The starting design was an 86-residue helical minibinder that lay against its target, an SCP2 domain-containing protein from Cyanobacteriota, mainly through its second and third helices.

Target sequence: MDQDEIKRLGASLRQIDPGILSPAKEGITKVWYQGGEPYFDVVVELRHGKIEWFQFTLRGKSISWKPGFLGLQTGKTNELQTDDLTFHPASKLIEHNNQKDHKFIELAGAILQTRADEPIFKQILTLFDAA

Starting binder sequence: MSEEVRREYERLKRAVARSYRARIRLAEERGEPLSEEVRDIYKRVARLVGMAVPQSLEGIERLEEHVREIFAEYGKEDLYEKFRRQ

Predicted structure:
């Protein structure tokens, strides 16, 4: 994927109004960015400003993280397998890979880096560096 | 979420699915494939509406504004108006 496409994908991320997101019970704050193409999303859950979980999905591939994971987990989604909108869009299946998809991790990091001036993406990127 | 807000939210979710099926049916009746742009709009709208959890009627209005903005990105505000009337 070339740099022009990476910049376009990053620029397409728009935050969904926090006023239409409710926290998970127990004080979780949800932050959601929807990208400019289907099945492109960045979702973050925070407790007291600290990431408790995030997920980056693009074109049927996913990255997720939560405390206790050994780094980032990668997988694939079932969203590309159906054109039936009665399928619950908020309930997607993630099949974790036997091996980490390091190329997808690098791609997602590059996309998020185009928005690193925003605090939430800067915070997510610290989980990519893990060092 | 109040019962009134829940009813409006569920109505919106069903309207998205019903509107998409209507576009598919009309395309089939005309013998024309449904455009990729229209498919993308409805996929993005369904994702947005399905993941939102509005807590008030004002929240429903904000959600509907986000929906309109997606249609507007593709220059399809006329299609949005048909969706709103369904």
């Amino acid at each position: 994927m070339d740099q022009d496409e990476i910049k376009r994908l990053g620029a397409s991320l728009r935050q969904i109004d926090p006023g239409i997101l409710s926290p998970a019970k127990e004080g979780i704050t949800k932050v959601w960015y929807q990208g400019g193409e289907p099945y492109f999303d960045v979702v973050v859950e925070l407790r007291h400003g600290k990431i408790e979980w995030f997920q980056f999905t693009l074109r049927g591939k996913s990255i997720s993280w939560k405390p206790g994971f050994l780094g980032l987990q990668t997988g694939k989604t079932n969203e590309l397998q159906t054109d039936d909108l009665t399928f619950h869009p908020a309930s997607k299946l993630i099949e974790h890979n036997n091996q980490k998809d390091h190329k997808f991790i690098e791609l997602a990091g590059a996309i998020l880096q185009t928005r690193a001036d925003e605090p939430i993406f800067k915070q997510i990127l610290t989980l990519f560096d893990a060092a | 979420m109040s019962e009134e807000v829940r009813r409006e939210y569920e109505r919106l979710k069903r309207a998205v699915a019903r509107s998409y099926r209507a576009r598919i049916r009309l395309a089939e009746e005309r013998g024309e494939p449904l455009s990729e742009e229209v498919r993308d709009i409805y996929k993005r709208v369904a994702r947005l509406v399905g993941m939102a959890v509005p807590q008030s009627l004002e929240g429903i209005e904000r959600l509907e504004e986000h929906v309109r903005e997606i249609f507007a990105e593709y220059g399809k505000e006329d299609l949005y108006e048909k969706f709103r009337r369904q």

On binder helix 2, Leu48 and Met51 rested on target Trp32, Arg44 lay along the target's Gly36 to Pro38 loop, and Arg47 formed salt bridges with target Asp41 and Glu79. In the following loop, Val53 made a backbone hydrogen bond with target Ile20. Helix 3 brought Arg62 and His66 to target Asp17 and Glu73 to target Arg14, while Tyr20 on helix 1 leaned on target Leu85. All structures, and all judgments of how a binder mutation affected binding, were computed rather than measured.

With p.Ala46Leu + p.Leu48Val + p.Val53Met + p.Gly59Tyr introduced, the binder's predicted affinity fell. Leu46 lost the contact that alanine had made with target Leu85, and the shorter Val48 reached target Ile16 but no longer Trp32. Met53 kept the backbone hydrogen bond, and Tyr59 settled against target Gly19. Poorer hydrophobic packing along helix 2 was a plausible cause, although no single mutation could be blamed.

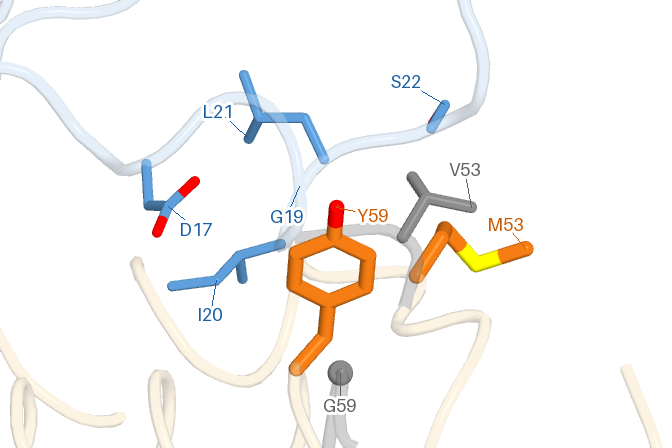
Mutations p.Val53Met + p.Gly59Tyr near target Gly19, Ile20 and Ser22, with old side chains gray, new ones orange and target residues blue. These views use one predicted model apiece and draw its polar contacts as dashes; the text goes by what most predictions agree on, which may be fewer bonds.

Following p.Arg62Glu, the modelled complex was less stable than that of the starting design. Arginine on helix 3 had paired with target Asp17 and lain against target Ile20. Glutamate gave up both contacts and put a negative charge beside the aspartate, probably turning attraction into repulsion.

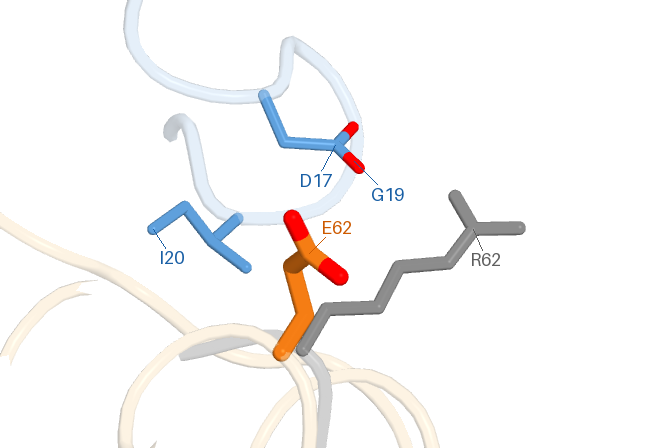
Mutation p.Arg62Glu beside target Asp17, Gly19 and Ile20.

In terms of predicted binding, p.Leu48Gln was a step backward from the running best. Leucine had spanned target Ile16 and Trp32. Glutamine stayed on the tryptophan and hydrogen-bonded to target Gln34, but let go of the isoleucine. The new bond apparently did not repay the cost of placing a polar amide on a hydrophobic patch.

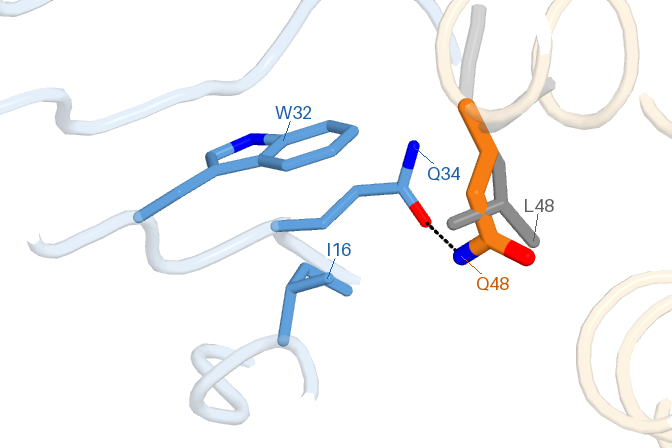
Mutation p.Leu48Gln among target Ile16, Trp32 and Gln34.

When p.Glu73Thr was made, computed binding went down sharply. Glutamate on helix 3 had formed a salt bridge with target Arg14, which the short, neutral threonine could not reproduce. The candidate could not be placed reliably on the target, so its contacts were unknown, but the result suggested that this charge pair helped anchor the binder.

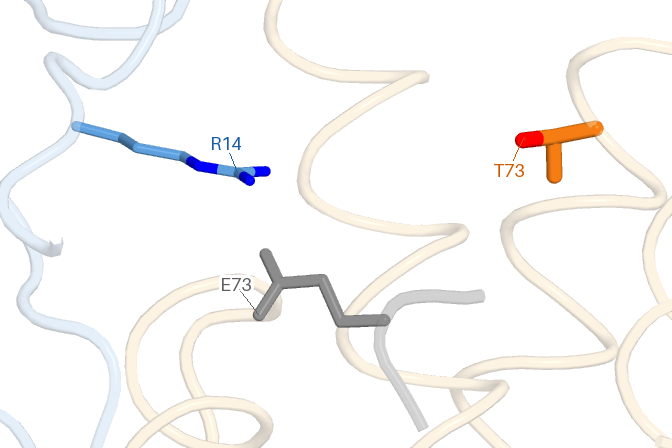
Mutation p.Glu73Thr near target Arg14, with the candidate overlaid on the earlier design's pose.

With p.Arg47Met introduced, predicted affinity held roughly steady. This helix 2 position traded its salt bridges to target Asp41 and Glu79 for packing against target Pro89 and Lys92, and no longer held a positive charge near that lysine. These effects may have cancelled out. Binder Arg39 and Lys43 also lost their bridges to target Asp83 without evident net cost. The starting design remained the running best.

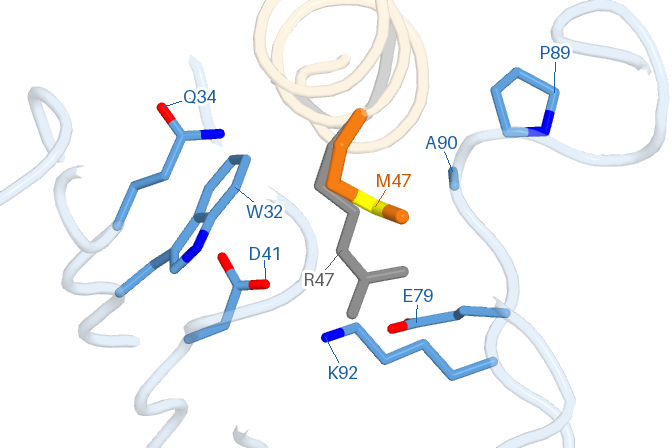
Mutation p.Arg47Met with target Asp41, Glu79, Pro89 and Lys92 among its neighbours.

Following p.Arg21Tyr + p.Arg44Lys + p.Gly50Lys + p.Ile70Leu, the complex was predicted to be less stable. Tyr21 gained a hydrogen bond to target Asp84, while Lys44 kept the backbone bond to target Gln34 but lost contact with target Glu37. Lys50 and Leu70 only grazed the target. Farther away, the hydrogen bonds from Val53 to target Ile20 and from His66 to target Asp17 disappeared, so the combination may have disturbed how the binder sat.

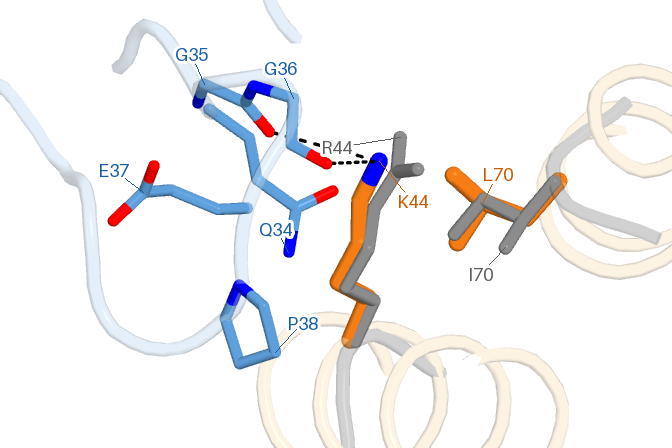
Mutations p.Arg44Lys + p.Ile70Leu beside target Gln34 through Pro38.

In terms of computed binding, p.Gly59Asp was an improvement over the running best, and it was carried forward. Glycine on helix 3 had brushed target Ile20, and aspartate made similarly faint contact with target Gly19 and Ile20. Elsewhere, Arg44 gained a hydrogen bond to the backbone of target Gly35. The local contacts did not explain the gain, though replacing a flexible glycine may have steadied the helix.

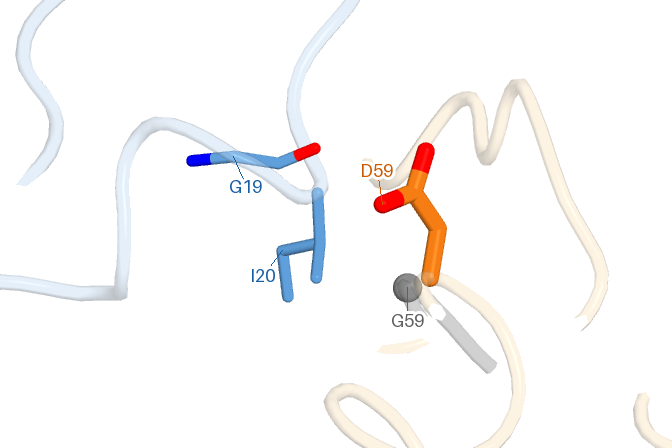
Mutation p.Gly59Asp next to target Gly19 and Ile20.

When p.His66Glu was added, predicted binding went up. Histidine had rested on target Ile16 and Asp17. Glutamate preserved its hydrogen bond to the Asp17 backbone and added a salt bridge to target Arg14, which plausibly outweighed the repulsion from the nearby aspartate. Helix 2 also picked up contacts, including a further hydrogen bond from Arg44 to target Gln34. The running best now carried Asp59 and Glu66.

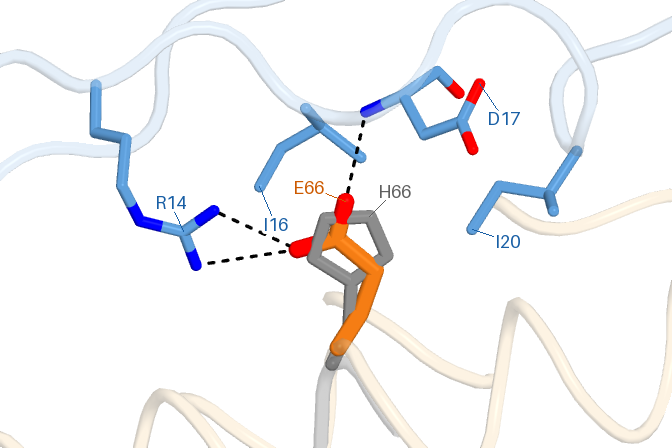
Mutation p.His66Glu among target Arg14, Ile16, Asp17 and Ile20.

With p.Lys13Ser + p.Tyr20Phe + p.Glu66Asn + p.Glu69Gln introduced, modelled affinity fell steeply. The binder shifted on the target, and helix 1 lost two footholds, Lys13 on target Phe87 and Tyr20 on target Leu85. Neutral Asn66 could not keep the salt bridge to target Arg14, while position 69 stayed at the fringe. Weakening two separate regions probably contributed, but their shares could not be separated.

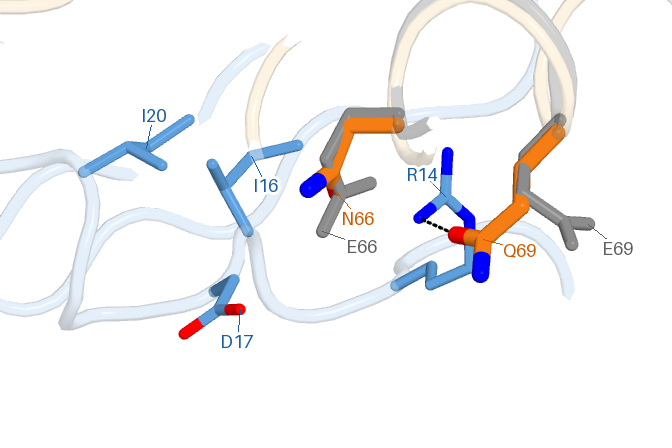
Mutations p.Glu66Asn + p.Glu69Gln near target Arg14, Ile16, Asp17 and Ile20.

Following p.Glu66Tyr, the modelled complex was about as stable as before. Tyrosine surrendered the salt bridge to target Arg14, but packed against target Ile16, Asp17 and Ile20 and retained the bond to the Asp17 backbone. Broader packing and relief from charge repulsion seemed to compensate, suggesting two workable chemistries at this position. The running best kept Glu66.

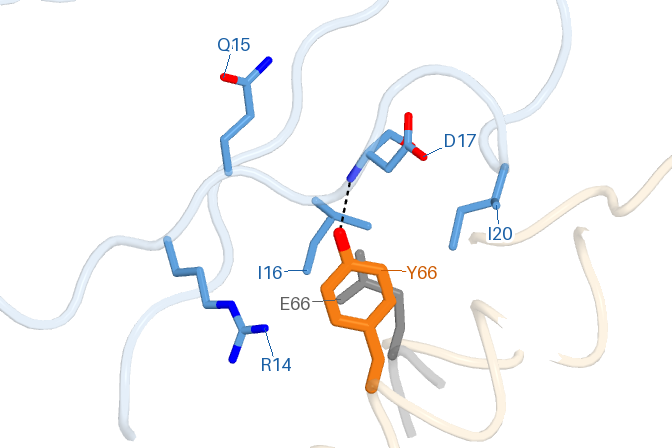
Mutation p.Glu66Tyr alongside target Arg14, Ile16, Asp17 and Ile20.

For predicted binding, p.Arg85Glu was neither a clear gain nor a clear loss, and it was not retained. Neither side chain at this helix 4 position made lasting contact with the target, which was probably why even a charge reversal mattered so little.

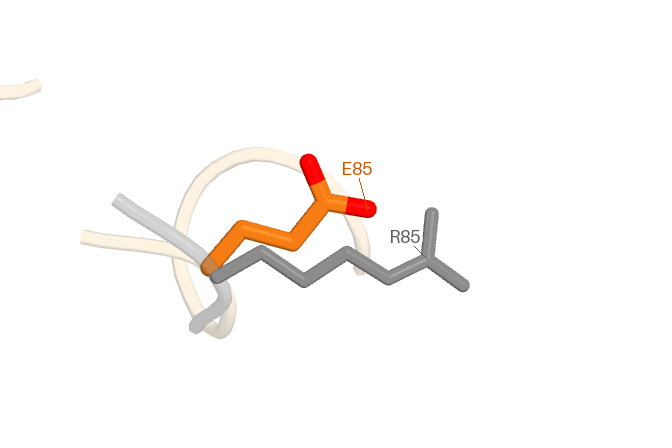
Mutation p.Arg85Glu, with no target residue close enough to be drawn.

When p.Ile70Tyr was made, expected binding dropped a long way. Isoleucine on helix 3 had only skimmed target Arg14 and Gln34, whereas tyrosine pressed on both and hydrogen-bonded to the glutamine. Meanwhile, Arg44 lost a hydrogen bond to that same glutamine, Arg47 lost one to target Ser91, and Leu63 came off target Ile20. The bulky ring may have made its own contacts at the expense of more useful ones.

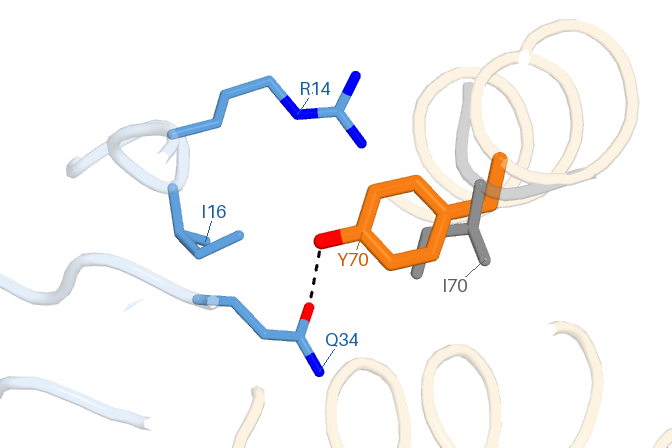
Mutation p.Ile70Tyr beside target Arg14, Ile16 and Gln34.

With p.Tyr20Arg introduced, computed affinity fell far below that of the running best. Tyrosine had offered target Leu85 a broad aromatic face, for which a flexible, charged arginine was presumably a poor substitute. No trustworthy arrangement of the complex emerged, leaving the arginine's contacts unknown.

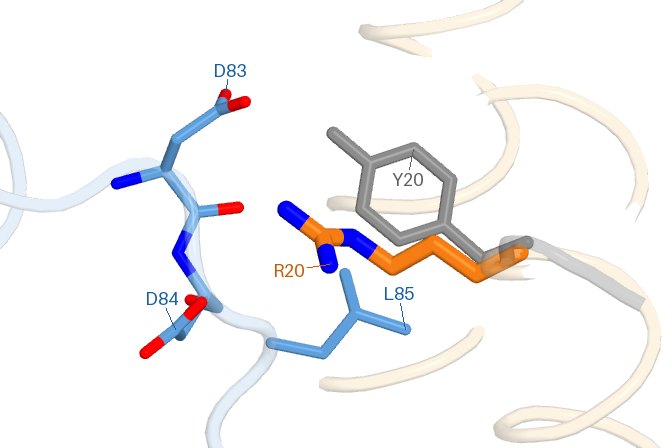
Mutation p.Tyr20Arg near target Asp83, Asp84 and Leu85, overlaid on the earlier design's pose.

Following p.Val53Met on its own, the predicted stability of the complex was essentially unchanged. Valine had touched target Leu21, Ser22 and Pro23, and methionine retained only the serine among these. Both made the hydrogen bond to target Ile20, and because that bond joined two backbones, it probably depended little on the side chain. Val53 stayed in the running best.

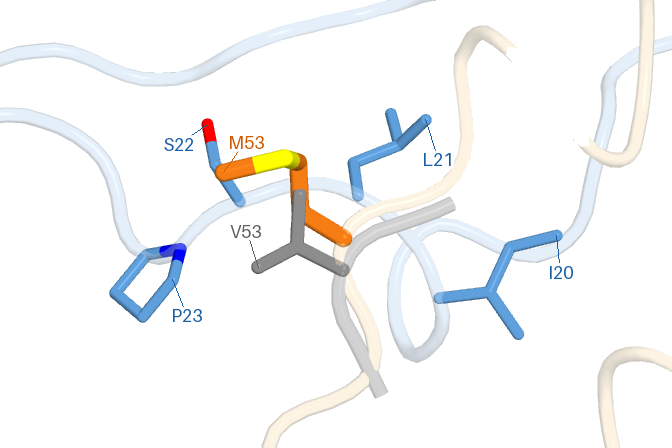
Mutation p.Val53Met along target Ile20, Leu21, Ser22 and Pro23.

In terms of modelled binding, p.Tyr42Phe was about level with the running best and was not carried forward. Either ring at this helix 2 position made only glancing contact with target Leu85, so the tyrosine hydroxyl appeared to contribute little.

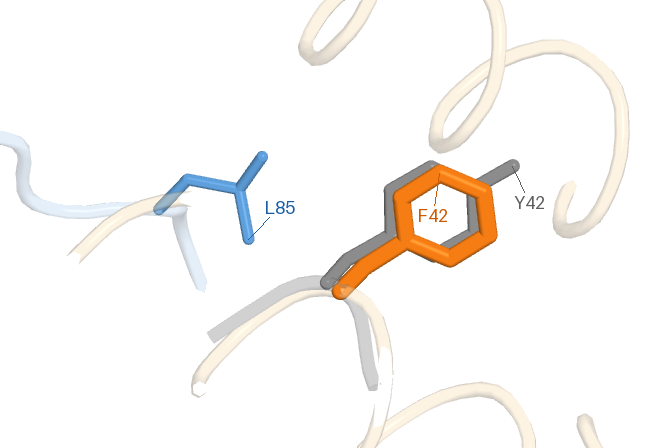
Mutation p.Tyr42Phe near target Leu85.

When p.Tyr20Leu + p.Lys43His + p.Val53Met + p.Arg62Glu were made together, predicted binding went down greatly. The candidate's position on the target was too uncertain to read contacts from. It had replaced the tyrosine on target Leu85, the lysine on target Pro38 and Tyr39, and the arginine paired with target Asp17. Singly, p.Arg62Glu had been unfavorable and p.Val53Met neutral, making the charge reversal a likely contributor, but the other two mutations were not tested alone.

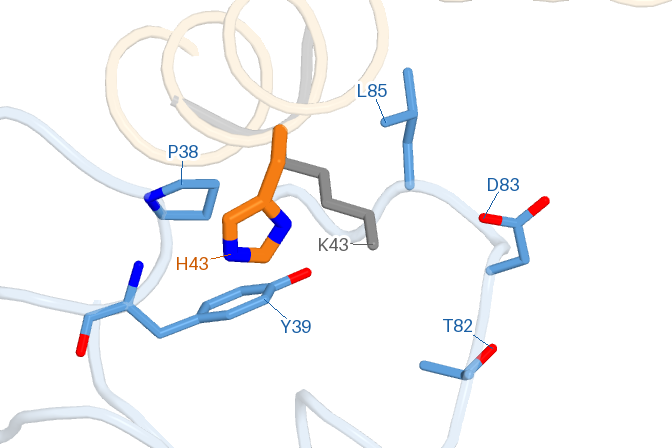
Mutation p.Lys43His near target Pro38, Tyr39 and Asp83, overlaid on the earlier design's pose.

With p.Ala15Arg + p.Ala17Leu + p.Ser35Pro + p.Tyr42Ser introduced, predicted affinity rose, and all four mutations entered the running best. On helix 1, Ala17 had scarcely reached target Leu85, whereas leucine packed against both Leu85 and Phe87. The small Ser42 also sat against Leu85, which tyrosine had only brushed. Arg15 on helix 1 and Pro35 in a loop made no sustained target contact, like the residues they replaced. A closer fit around the target's hydrophobic loop was a reasonable explanation, though the credit belonged to the group.

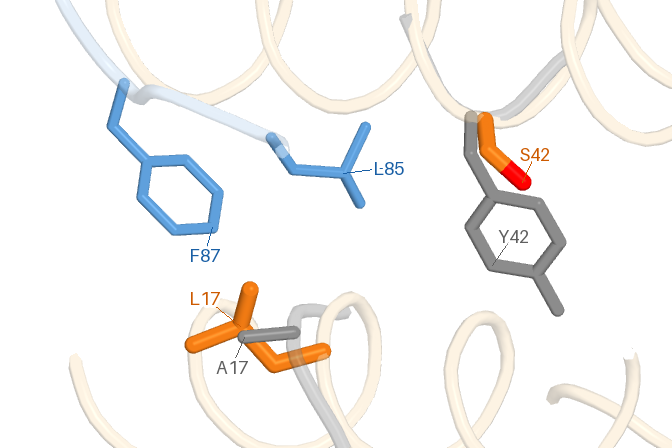
Mutations p.Ala17Leu + p.Tyr42Ser around target Leu85 and Phe87.

That candidate was the best overall. It differed from the start by p.Ala15Arg + p.Ala17Leu + p.Ser35Pro + p.Tyr42Ser + p.Gly59Asp + p.His66Glu and was predicted to bind far better, with a confidently modelled interface.

Final binder sequence: MSEEVRREYERLKRRVLRSYRARIRLAEERGEPLPEEVRDISKRVARLVGMAVPQSLEDIERLEEEVREIFAEYGKEDLYEKFRRQ

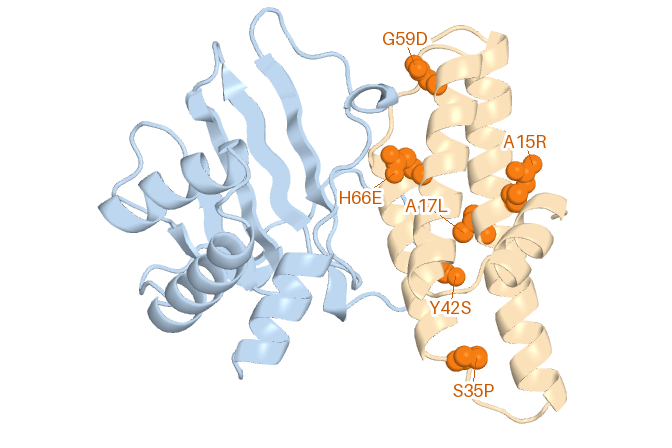
The whole final complex, with the target pale blue, the binder pale orange and side chains that differ from the start as orange spheres.

Taken together, the predictions favored a binder that covered two hydrophobic areas of the target. At target Leu85 and Phe87, they favored keeping Tyr20, since every candidate that replaced it fared far worse, although only arginine was tried alone. Leu17 and a small Ser42 joined this patch as part of a favorable group, alongside the existing Ala46. At target Ile16 and Trp32, they favored a nonpolar side chain at binder position 48 that reached both, as leucine did, with Met51 beside it. Around these patches, they favored complementary charges: positive Arg62 facing target Asp17, and negative Glu73 facing target Arg14. Binder position 66 did about equally well with a salt-bridging glutamate or a packing tyrosine, and position 59 did better with aspartate than with glycine.

The best design also preserved the backbone hydrogen bonds from Arg44 to target Gln34 and from Val53 to target Ile20. The predictions tolerated methionine at binder positions 47 and 53 and a charge reversal at 85. They disfavored arginine at 20, a polar amide at 48, a negative charge at 62, a bulky tyrosine at 70 and loss of the acid at 73.